# Mutating a nanobody against YhjQ

The starting design was a nanobody that lay across a helical face of YhjQ, a cysteine-rich bacterial protein. All structures here were computer models, and all effects on binding were predicted from them rather than measured.

Target sequence: MGTATMVRNNFQTCIEACDKCAQACYICYDACLNEPDLNARKNCVKMLVECAQMCEMSSALMSMNGQFAKEHCNMCARACDACAKECSMFKDEHCQTCADICRMCADECRRMASM

Starting nanobody: QVQLQESGGGLVQAGGSLRLSCAASGGTSRSTDMAWFRQAPGKAREFAAGISGRRGSTDYEDSVKGRFTISRDNAKNTMYLQMNSLKPEDTAVYYCAAGFSVYNLVPYSPEDYMYWGKGTQVTVSS

This is the structural model for those sequences.
Amino acid sequence: MGTATMVRNNFQTCIEACDKCAQACYICYDACLNEPDLNARKNCVKMLVECAQMCEMSSALMSMNGQFAKEHCNMCARACDACAKECSMFKDEHCQTCADICRMCADECRRMASM
Amino acid sequence: QVQLQESGGGLVQAGGSLRLSCAASGGTSRSTDMAWFRQAPGKAREFAAGISGRRGSTDYEDSVKGRFTISRDNAKNTMYLQMNSLKPEDTAVYYCAAGFSVYNLVPYSPEDYMYWGKGTQVTVSS
Repeated sequence: MGTATMVRNNFQTCIEACDKCAQACYICYDACLNEPDLNARKNCVKMLVECAQMCEMSSALMSMNGQFAKEHCNMCARACDACAKECSMFKDEHCQTCADICRMCADECRRMASM
Repeated sequence: QVQLQESGGGLVQAGGSLRLSCAASGGTSRSTDMAWFRQAPGKAREFAAGISGRRGSTDYEDSVKGRFTISRDNAKNTMYLQMNSLKPEDTAVYYCAAGFSVYNLVPYSPEDYMYWGKGTQVTVSS
């Protein structure tokens, strides 16, 4: 192992999950704004942005070995669960994919927080 | 956490067939991309075949196209790789990998996949 070699570890899997979830949430946010039933999606749109921002902060805290990474990931898991619930109510592929990614991210965040 | 277990590897003569299985547990979904990578002795781990999550699109590395078929049984959470017309060059450790993508494309790089199995040896003799 070299002096600067990064070894894939538990933080890295959760970091990747959060990065993917944030991306998915922002993509889904934009797609929802273009749906004809936008008025029915207000809670989903709000939750998508909240979840994306929570995931971005989780990724940053884990990347810098932040003191509050575990506590934030616990809250992030709850945000991801809520976002998945909102997205699951809409049949669009972008919402269903986002819900699945949010569920995966919530699971990884809970595992990270319990370490 | 997603866990992957490969099976079905072994020794086979050139021209023969083998079917690999990858059982997934612990939170895979219909949006999970899955792939087989292989690593021959002294070489980097390389993409062999993949299946995208929600749409189930498949793709193959050029040297296995037409000989290998990837498939997925979502009810059993199991991915399969049917390998026909095997050649000595197919000798490698085959790894099952799982990941996510926001796109409907099969990812080709190991870095696109978050979860990995321990691998199963496939040896093709002349």

Residues are numbered sequentially along each chain, not by an antibody scheme. In the binder's CDR3 loop, Phe100 rested against target Ile101 and Met104, Val102 against Gln23, Ala24 and Ile27, and Met114 against a patch including Ala17 and Met104. Binder Tyr103, Asn104 and Tyr115 hydrogen-bonded to target Gln23, Glu93 and Glu108, respectively. From CDR2, Arg54 formed a salt bridge with target Asp100 and Arg55 with Glu93, while Ser31 of CDR1 hydrogen-bonded to Asp100.

Each round mutated the best design so far, called the reference, and was judged against it.

## Round 1: Phe100 to Trp

Mutating binder Phe100 to Trp was expected to enhance affinity, and the variant became the reference. The indole kept the contacts with target Ile101 and Met104, although a backbone hydrogen bond to Lys20 disappeared. Elsewhere, binder Asn104 gained a hydrogen bond to target Thr97. The larger ring may have covered the nonpolar patch more fully.

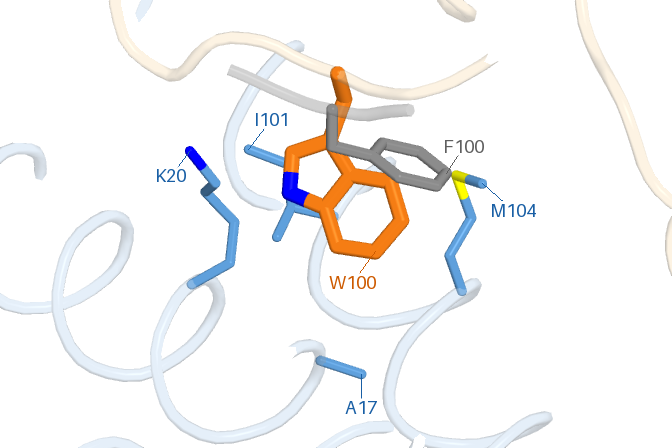
Phe100 to Trp, with the old side chain in gray, the new one in orange and target Ala17, Lys20, Ile101 and Met104 in blue. Only one of the repeated predictions is pictured each time, with dashes for its possible hydrogen bonds; the text goes by what most predictions agree on, which may be fewer bonds.

## Round 2: Asp112 to Ser

With Asp112 mutated to Ser in CDR3, the design ranked far lower. The aspartate had only grazed target Lys20, yet without it the nanobody could not be placed reliably. Its negative charge may have attracted the lysine or supported the loop's shape, but so marginal a contact did not explain so large a loss.

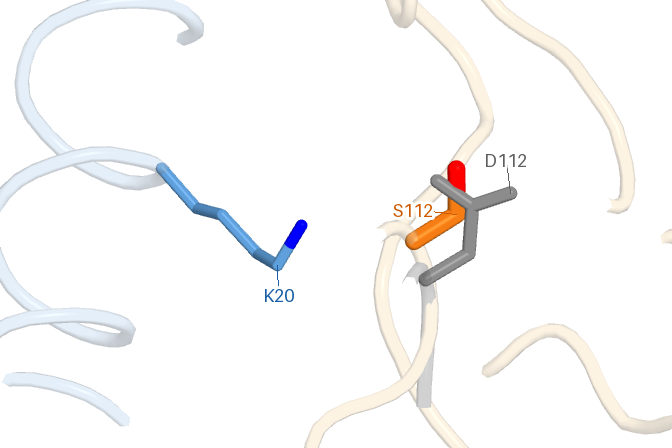
Asp112 to Ser, shown with target Lys20.

## Round 3: Tyr115 to Leu

The calculation strongly disfavored Tyr115 to Leu in CDR3. The tyrosine had lain against target Glu108 and hydrogen-bonded to it, whereas the mutant had no dependable binding position. Leucine has neither a flat ring nor a hydroxyl to offer a carboxylate, and either loss could have mattered.

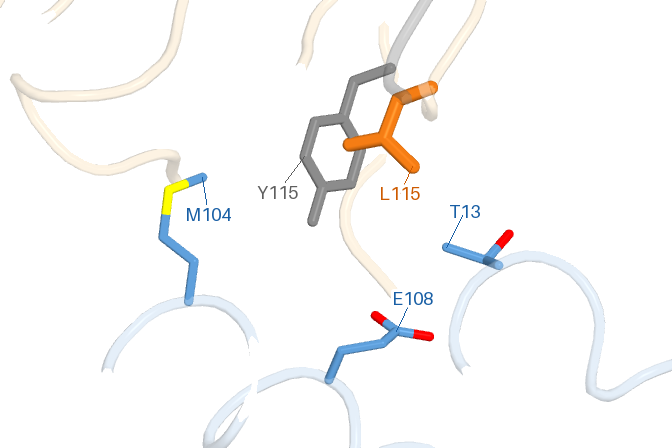
Tyr115 to Leu, with target Thr13, Met104 and Glu108.

## Round 4: Asn104 to Asp

The predicted effect of mutating binder Asn104 to Asp was negative. The amide had touched target Glu93 and hydrogen-bonded to Thr97, but the carboxylate found no lasting partner, perhaps because Glu93 repelled it. The nanobody also shifted: its Arg54 traded a salt bridge with target Asp100 for one with Glu93, and its Val102 left target Ile27.

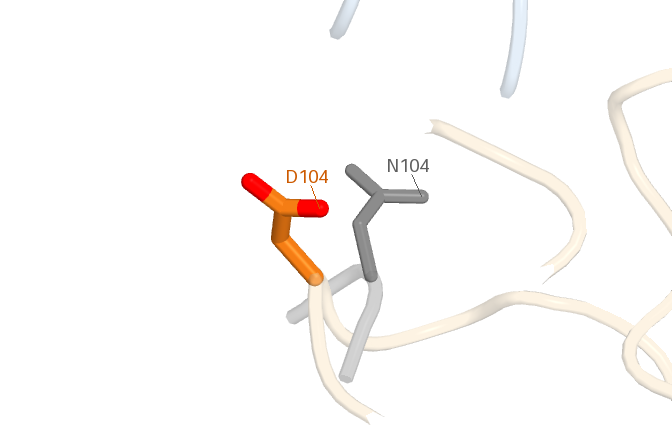
Asn104 to Asp, with the old binder superimposed on the new pose and no target residue near enough to draw.

## Round 5: Thr32 to Ala and Ser109 to Glu

Together, Thr32 to Ala in CDR1 and Ser109 to Glu in CDR3 greatly improved the modelled interface, and both were carried forward. Neither position made consistent contact with the target before or after. However, binder Thr28 now settled against target Arg103 and Met104, while binder Ser31 lost its hydrogen bond to Asp100. This suggested an indirect effect on loop placement, which could not be assigned to either mutation alone.

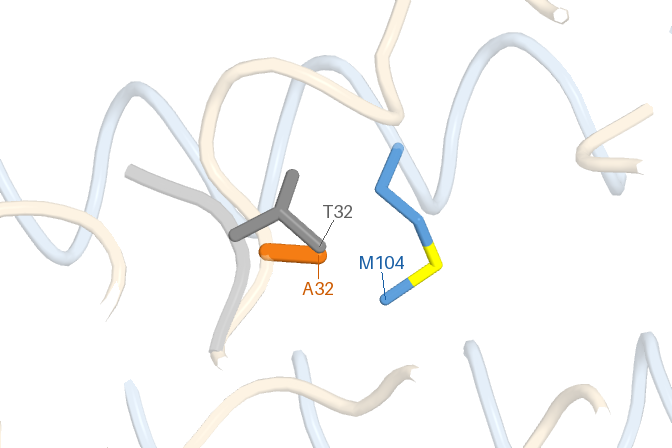
Thr32 to Ala, shown with target Met104.

## Round 6: Asn104 to Gly

Mutating binder Asn104 to Gly left the ranking essentially unchanged, and the reference kept asparagine. In this reference, the asparagine hydrogen-bonded to target Glu93 and Thr97, whereas glycine merely brushed Thr97. Those bonds apparently brought little net benefit, as can happen when polar groups must give up water to pair with each other.

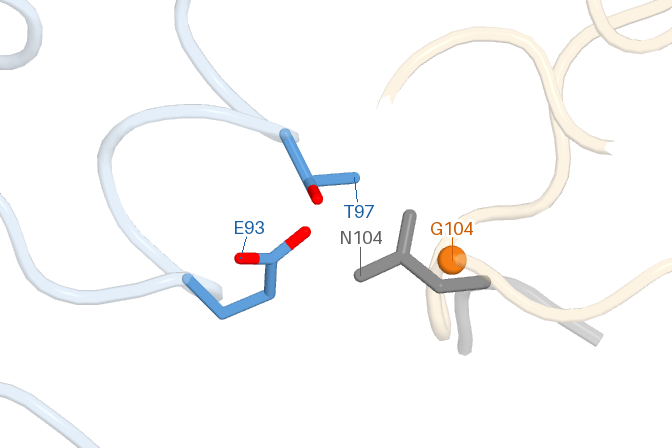
Asn104 to Gly, beside target Glu93 and Thr97.

## Round 7: Tyr115 to Leu

Tried on the updated reference, binder Tyr115 to Leu was expected to reduce affinity sharply. The tyrosine had touched target Thr13 and hydrogen-bonded to Glu108, and leucine again left the complex without a trustworthy arrangement. The gains of round 5 had not made this side chain dispensable.

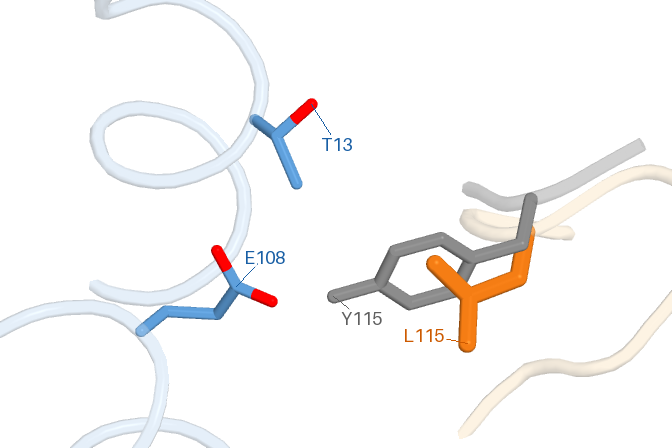
Tyr115 to Leu, with target Thr13 and Glu108.

## Round 8: Arg54 to Trp

The modelled interface deteriorated severely when Arg54 in CDR2 was mutated to Trp. Arginine had lain along target Gln96 and formed a salt bridge with Asp100. Tryptophan kept the Gln96 contact and reached Glu93, but lost the bridge. The mutation both removed a charge and added rigid bulk, and this round could not separate those effects.

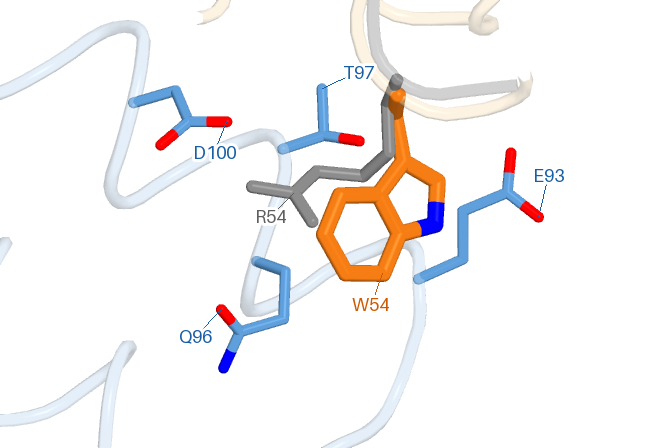
Arg54 to Trp, with target Glu93, Gln96, Thr97 and Asp100.

## Round 9: Arg54 to Tyr

Binder Arg54 to Tyr ranked about level with the reference and was not adopted. Like tryptophan, tyrosine leaned on target Glu93 and Gln96 and gave up the salt bridge to Asp100. Loss of that bridge alone therefore could not account for round 8. The smaller, hydroxyl-bearing ring may have suited this polar surface better, although the contacts did not distinguish the two.

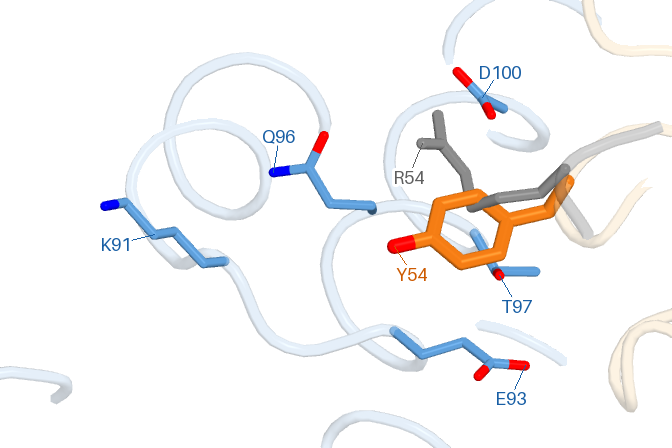
Arg54 to Tyr, with target Lys91, Glu93, Gln96, Thr97 and Asp100.

## Round 10: Arg55 to His and Trp100 to Met

Combining Arg55 to His with Trp100 to Met in the binder had a strongly negative predicted effect. Histidine, shorter and mostly uncharged, replaced the salt bridge to target Glu93 with a faint contact. Methionine kept target Ile101 and Met104 and also touched Ala17, Lys20 and Cys105, but lacked the backbone hydrogen bond to Lys20 that Trp100 made in this reference.

Binder Thr28 also withdrew from target Arg103 and Met104, and binder Val102 from Ile27, although Ser31 regained its hydrogen bond. Methionine's wider reach did not make a better design, but either mutation could have caused the decline.

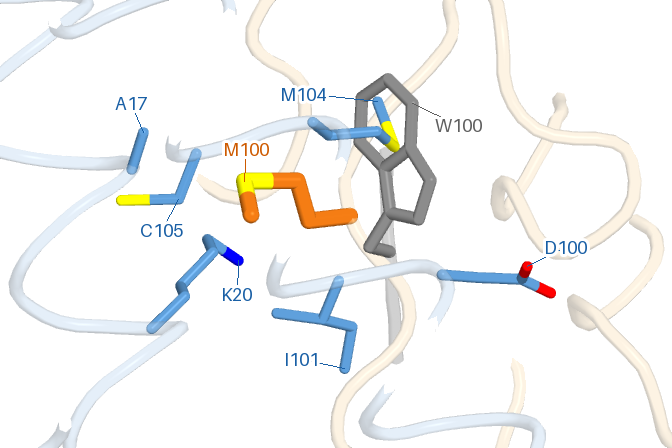
Trp100 to Met, among target Ala17, Lys20, Asp100, Ile101, Met104 and Cys105.

## Round 11: Ser31 to Asp

Ser31 to Asp in CDR1 was disfavored by the calculation. Both residues sat against target Asp100, but the mutation brought one carboxylate close to another where a neutral hydroxyl had been. Repulsion between like charges was the likely cost.

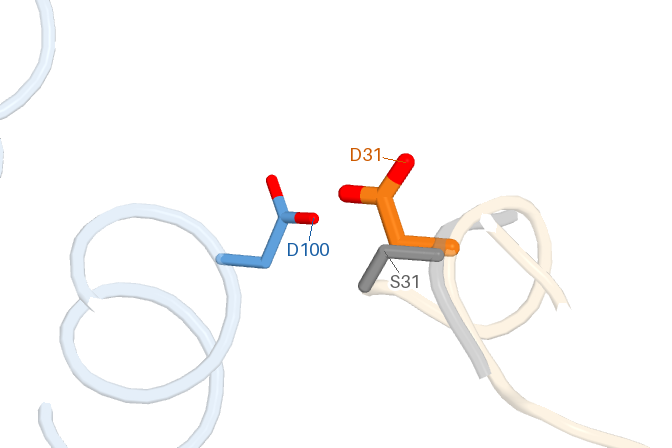
Ser31 to Asp, next to target Asp100.

## Round 12: Arg54 to Asn and Arg55 to Lys

A binder carrying both Arg54 to Asn and Arg55 to Lys ranked lower. Lysine preserved the salt bridge with target Glu93. The short asparagine lost the contacts with target Gln96 and Asp100 and only skimmed Glu93 and Thr97. Reduced contact at position 54 was a plausible cause, though neither mutation was tested alone.

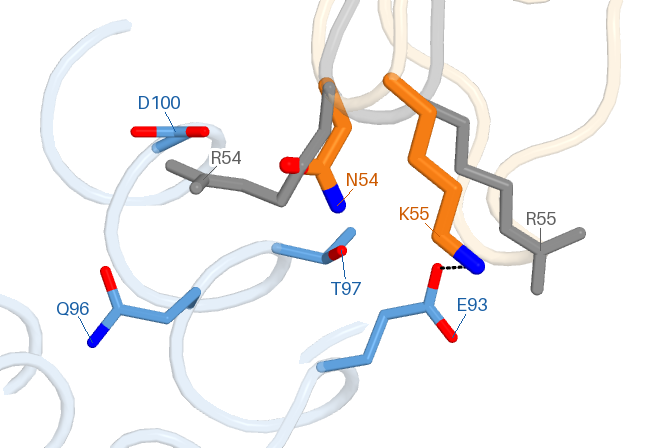
Arg54 to Asn and Arg55 to Lys, with target Glu93, Gln96, Thr97 and Asp100.

## Round 13: Arg54 to Thr and Tyr115 to Asn

A large reduction in affinity was expected from pairing binder Arg54 to Thr with Tyr115 to Asn. The original side chains had reached target Asp100 and Glu108, respectively, and with both shortened no reliable complex emerged. This echoed the earlier replacements of Tyr115, although the threonine may have contributed.

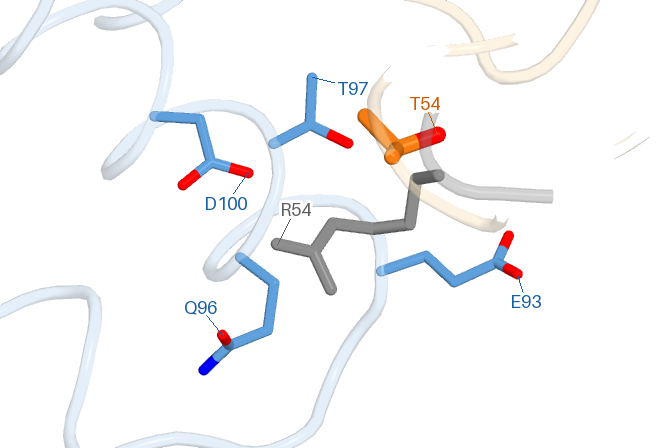
Arg54 to Thr, with target Glu93, Gln96, Thr97 and Asp100.

## Round 14: Thr28 to Val

Mutating Thr28 to Val in CDR1 sent the design far down the ranking. Threonine had rested against target Arg103 and Met104, while valine made no persistent contact. The two are nearly the same shape, with a methyl in place of a hydroxyl, so the hydroxyl may have helped hold the loop where it could reach the target.

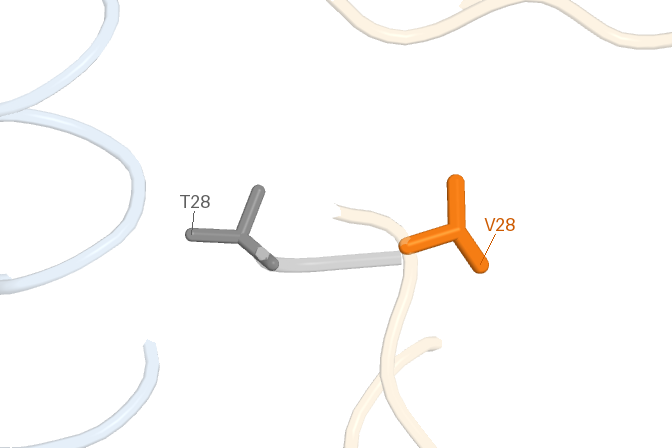
Thr28 to Val, with the old binder overlaid on the new pose and no target residue close enough to show.

## Round 15: Asn104 to Asp

Binder Asn104 to Asp was retested on the current reference, and the modelled interface deteriorated. The hydrogen bonds to target Glu93 and Thr97 vanished, and the new negative charge sat near Glu93. An added contact between binder Met114 and target Lys20 did not compensate. Because glycine had shed the same bonds without penalty, repulsion was the more likely explanation.

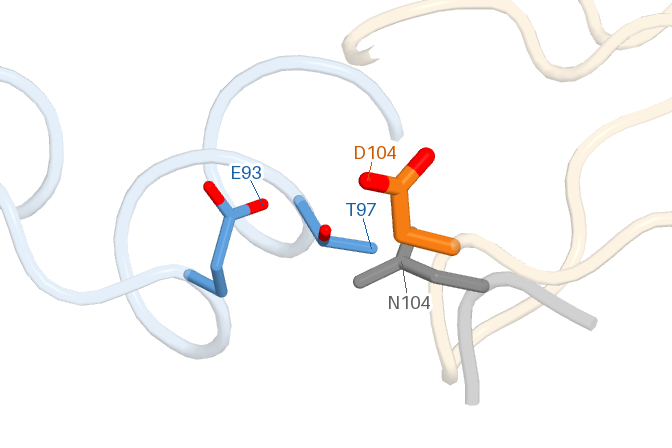
Asn104 to Asp, beside target Glu93 and Thr97.

## Round 16: Val102 to Ser and Asn104 to Arg

Val102 to Ser and Asn104 to Arg, made together in CDR3, were heavily disfavored. Valine had fitted against target Gln23, Ala24 and Ile27, whereas the small, polar serine made only glancing contacts. Arginine formed no stable interaction, even with target Glu93 as a potential partner. Lost nonpolar packing and a poorly accommodated arginine were both possible causes.

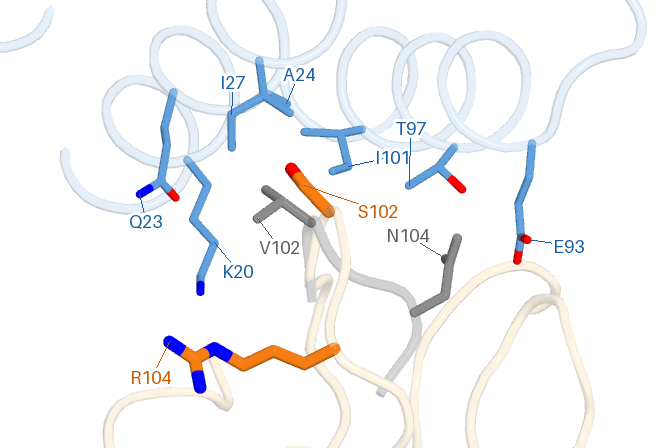
Val102 to Ser and Asn104 to Arg, with target Lys20, Gln23, Ala24, Ile27, Glu93, Thr97 and Ile101.

## Round 17: Pro107 to Met

The predicted effect of Pro107 to Met in CDR3 was positive, and this design became the reference. Neither residue consistently touched the target, so the contacts offered no explanation. Proline restricts the backbone, and replacing it may have let the loop settle more comfortably.

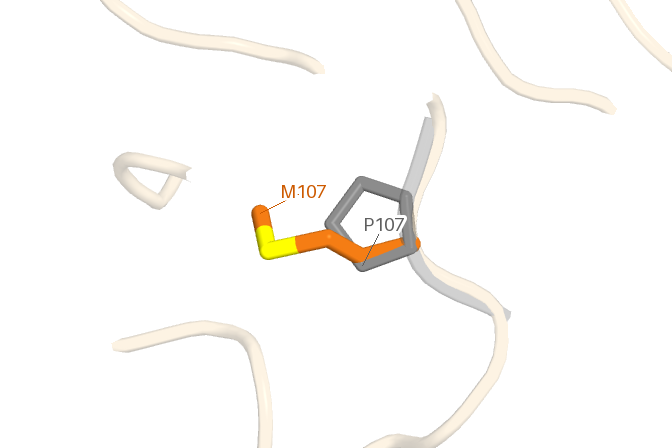
Pro107 to Met, with no target residue near enough to draw.

## Round 18: Asn104 to Gly

On the new reference, binder Asn104 to Gly was neither favored nor disfavored, and asparagine stayed. As in round 6, hydrogen bonds to target Glu93 and Thr97 gave way to a light touch on Thr97, again suggesting that this side chain added little overall.

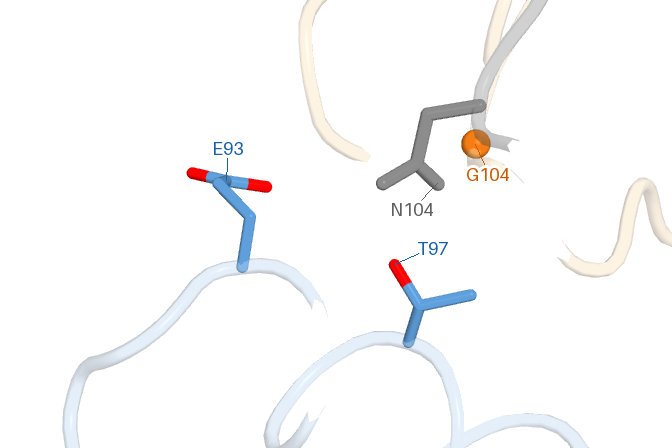
Asn104 to Gly, shown with target Glu93 and Thr97.

## The resulting design

The best design was that of round 17, which ranked far higher than the start. It carried Thr32 to Ala, Phe100 to Trp, Pro107 to Met and Ser109 to Glu, and its interface was predicted with confidence.

Final nanobody: QVQLQESGGGLVQAGGSLRLSCAASGGTSRSADMAWFRQAPGKAREFAAGISGRRGSTDYEDSVKGRFTISRDNAKNTMYLQMNSLKPEDTAVYYCAAGWSVYNLVMYEPEDYMYWGKGTQVTVSS

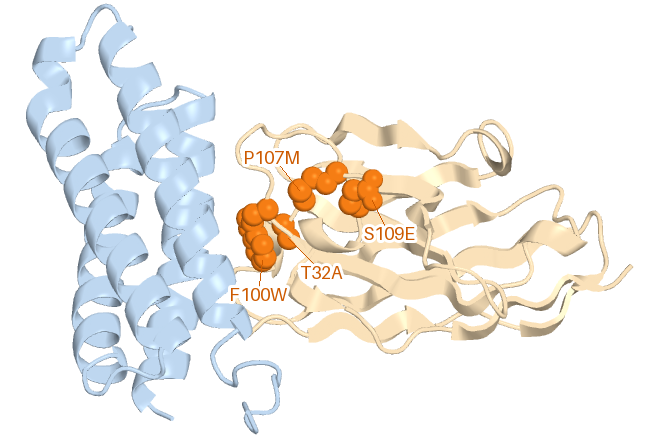
The whole final complex, with the target in pale blue, the binder in pale orange and side chains that differ from the start as orange spheres.

## What YhjQ wants from a binder

The predictions favored a nonpolar center with polar partners for the acidic residues around it. At the center, binder Trp100 was preferred to phenylalanine against target Ile101 and Met104, flanked by Val102 on target Ala24 and Ile27 and by Met114, which was never varied. Binder Tyr115, an aromatic hydrogen-bond donor to target Glu108, was costly to replace, as were Thr28 and the marginally contacting Asp112.

Facing target Glu93 and Asp100, the favored design kept arginines at binder positions 54 and 55. Position 54 also accepted tyrosine, but not tryptophan. The calculations argued against aspartate at binder positions 31 and 104, where small neutral residues served better: serine at the former, and asparagine or glycine at the latter.

Finally, the predictions favored binder Met107 and the pair Ala32 and Glu109, none of which steadily touched YhjQ. Loop positions outside the contact surface deserved as much attention as those within it.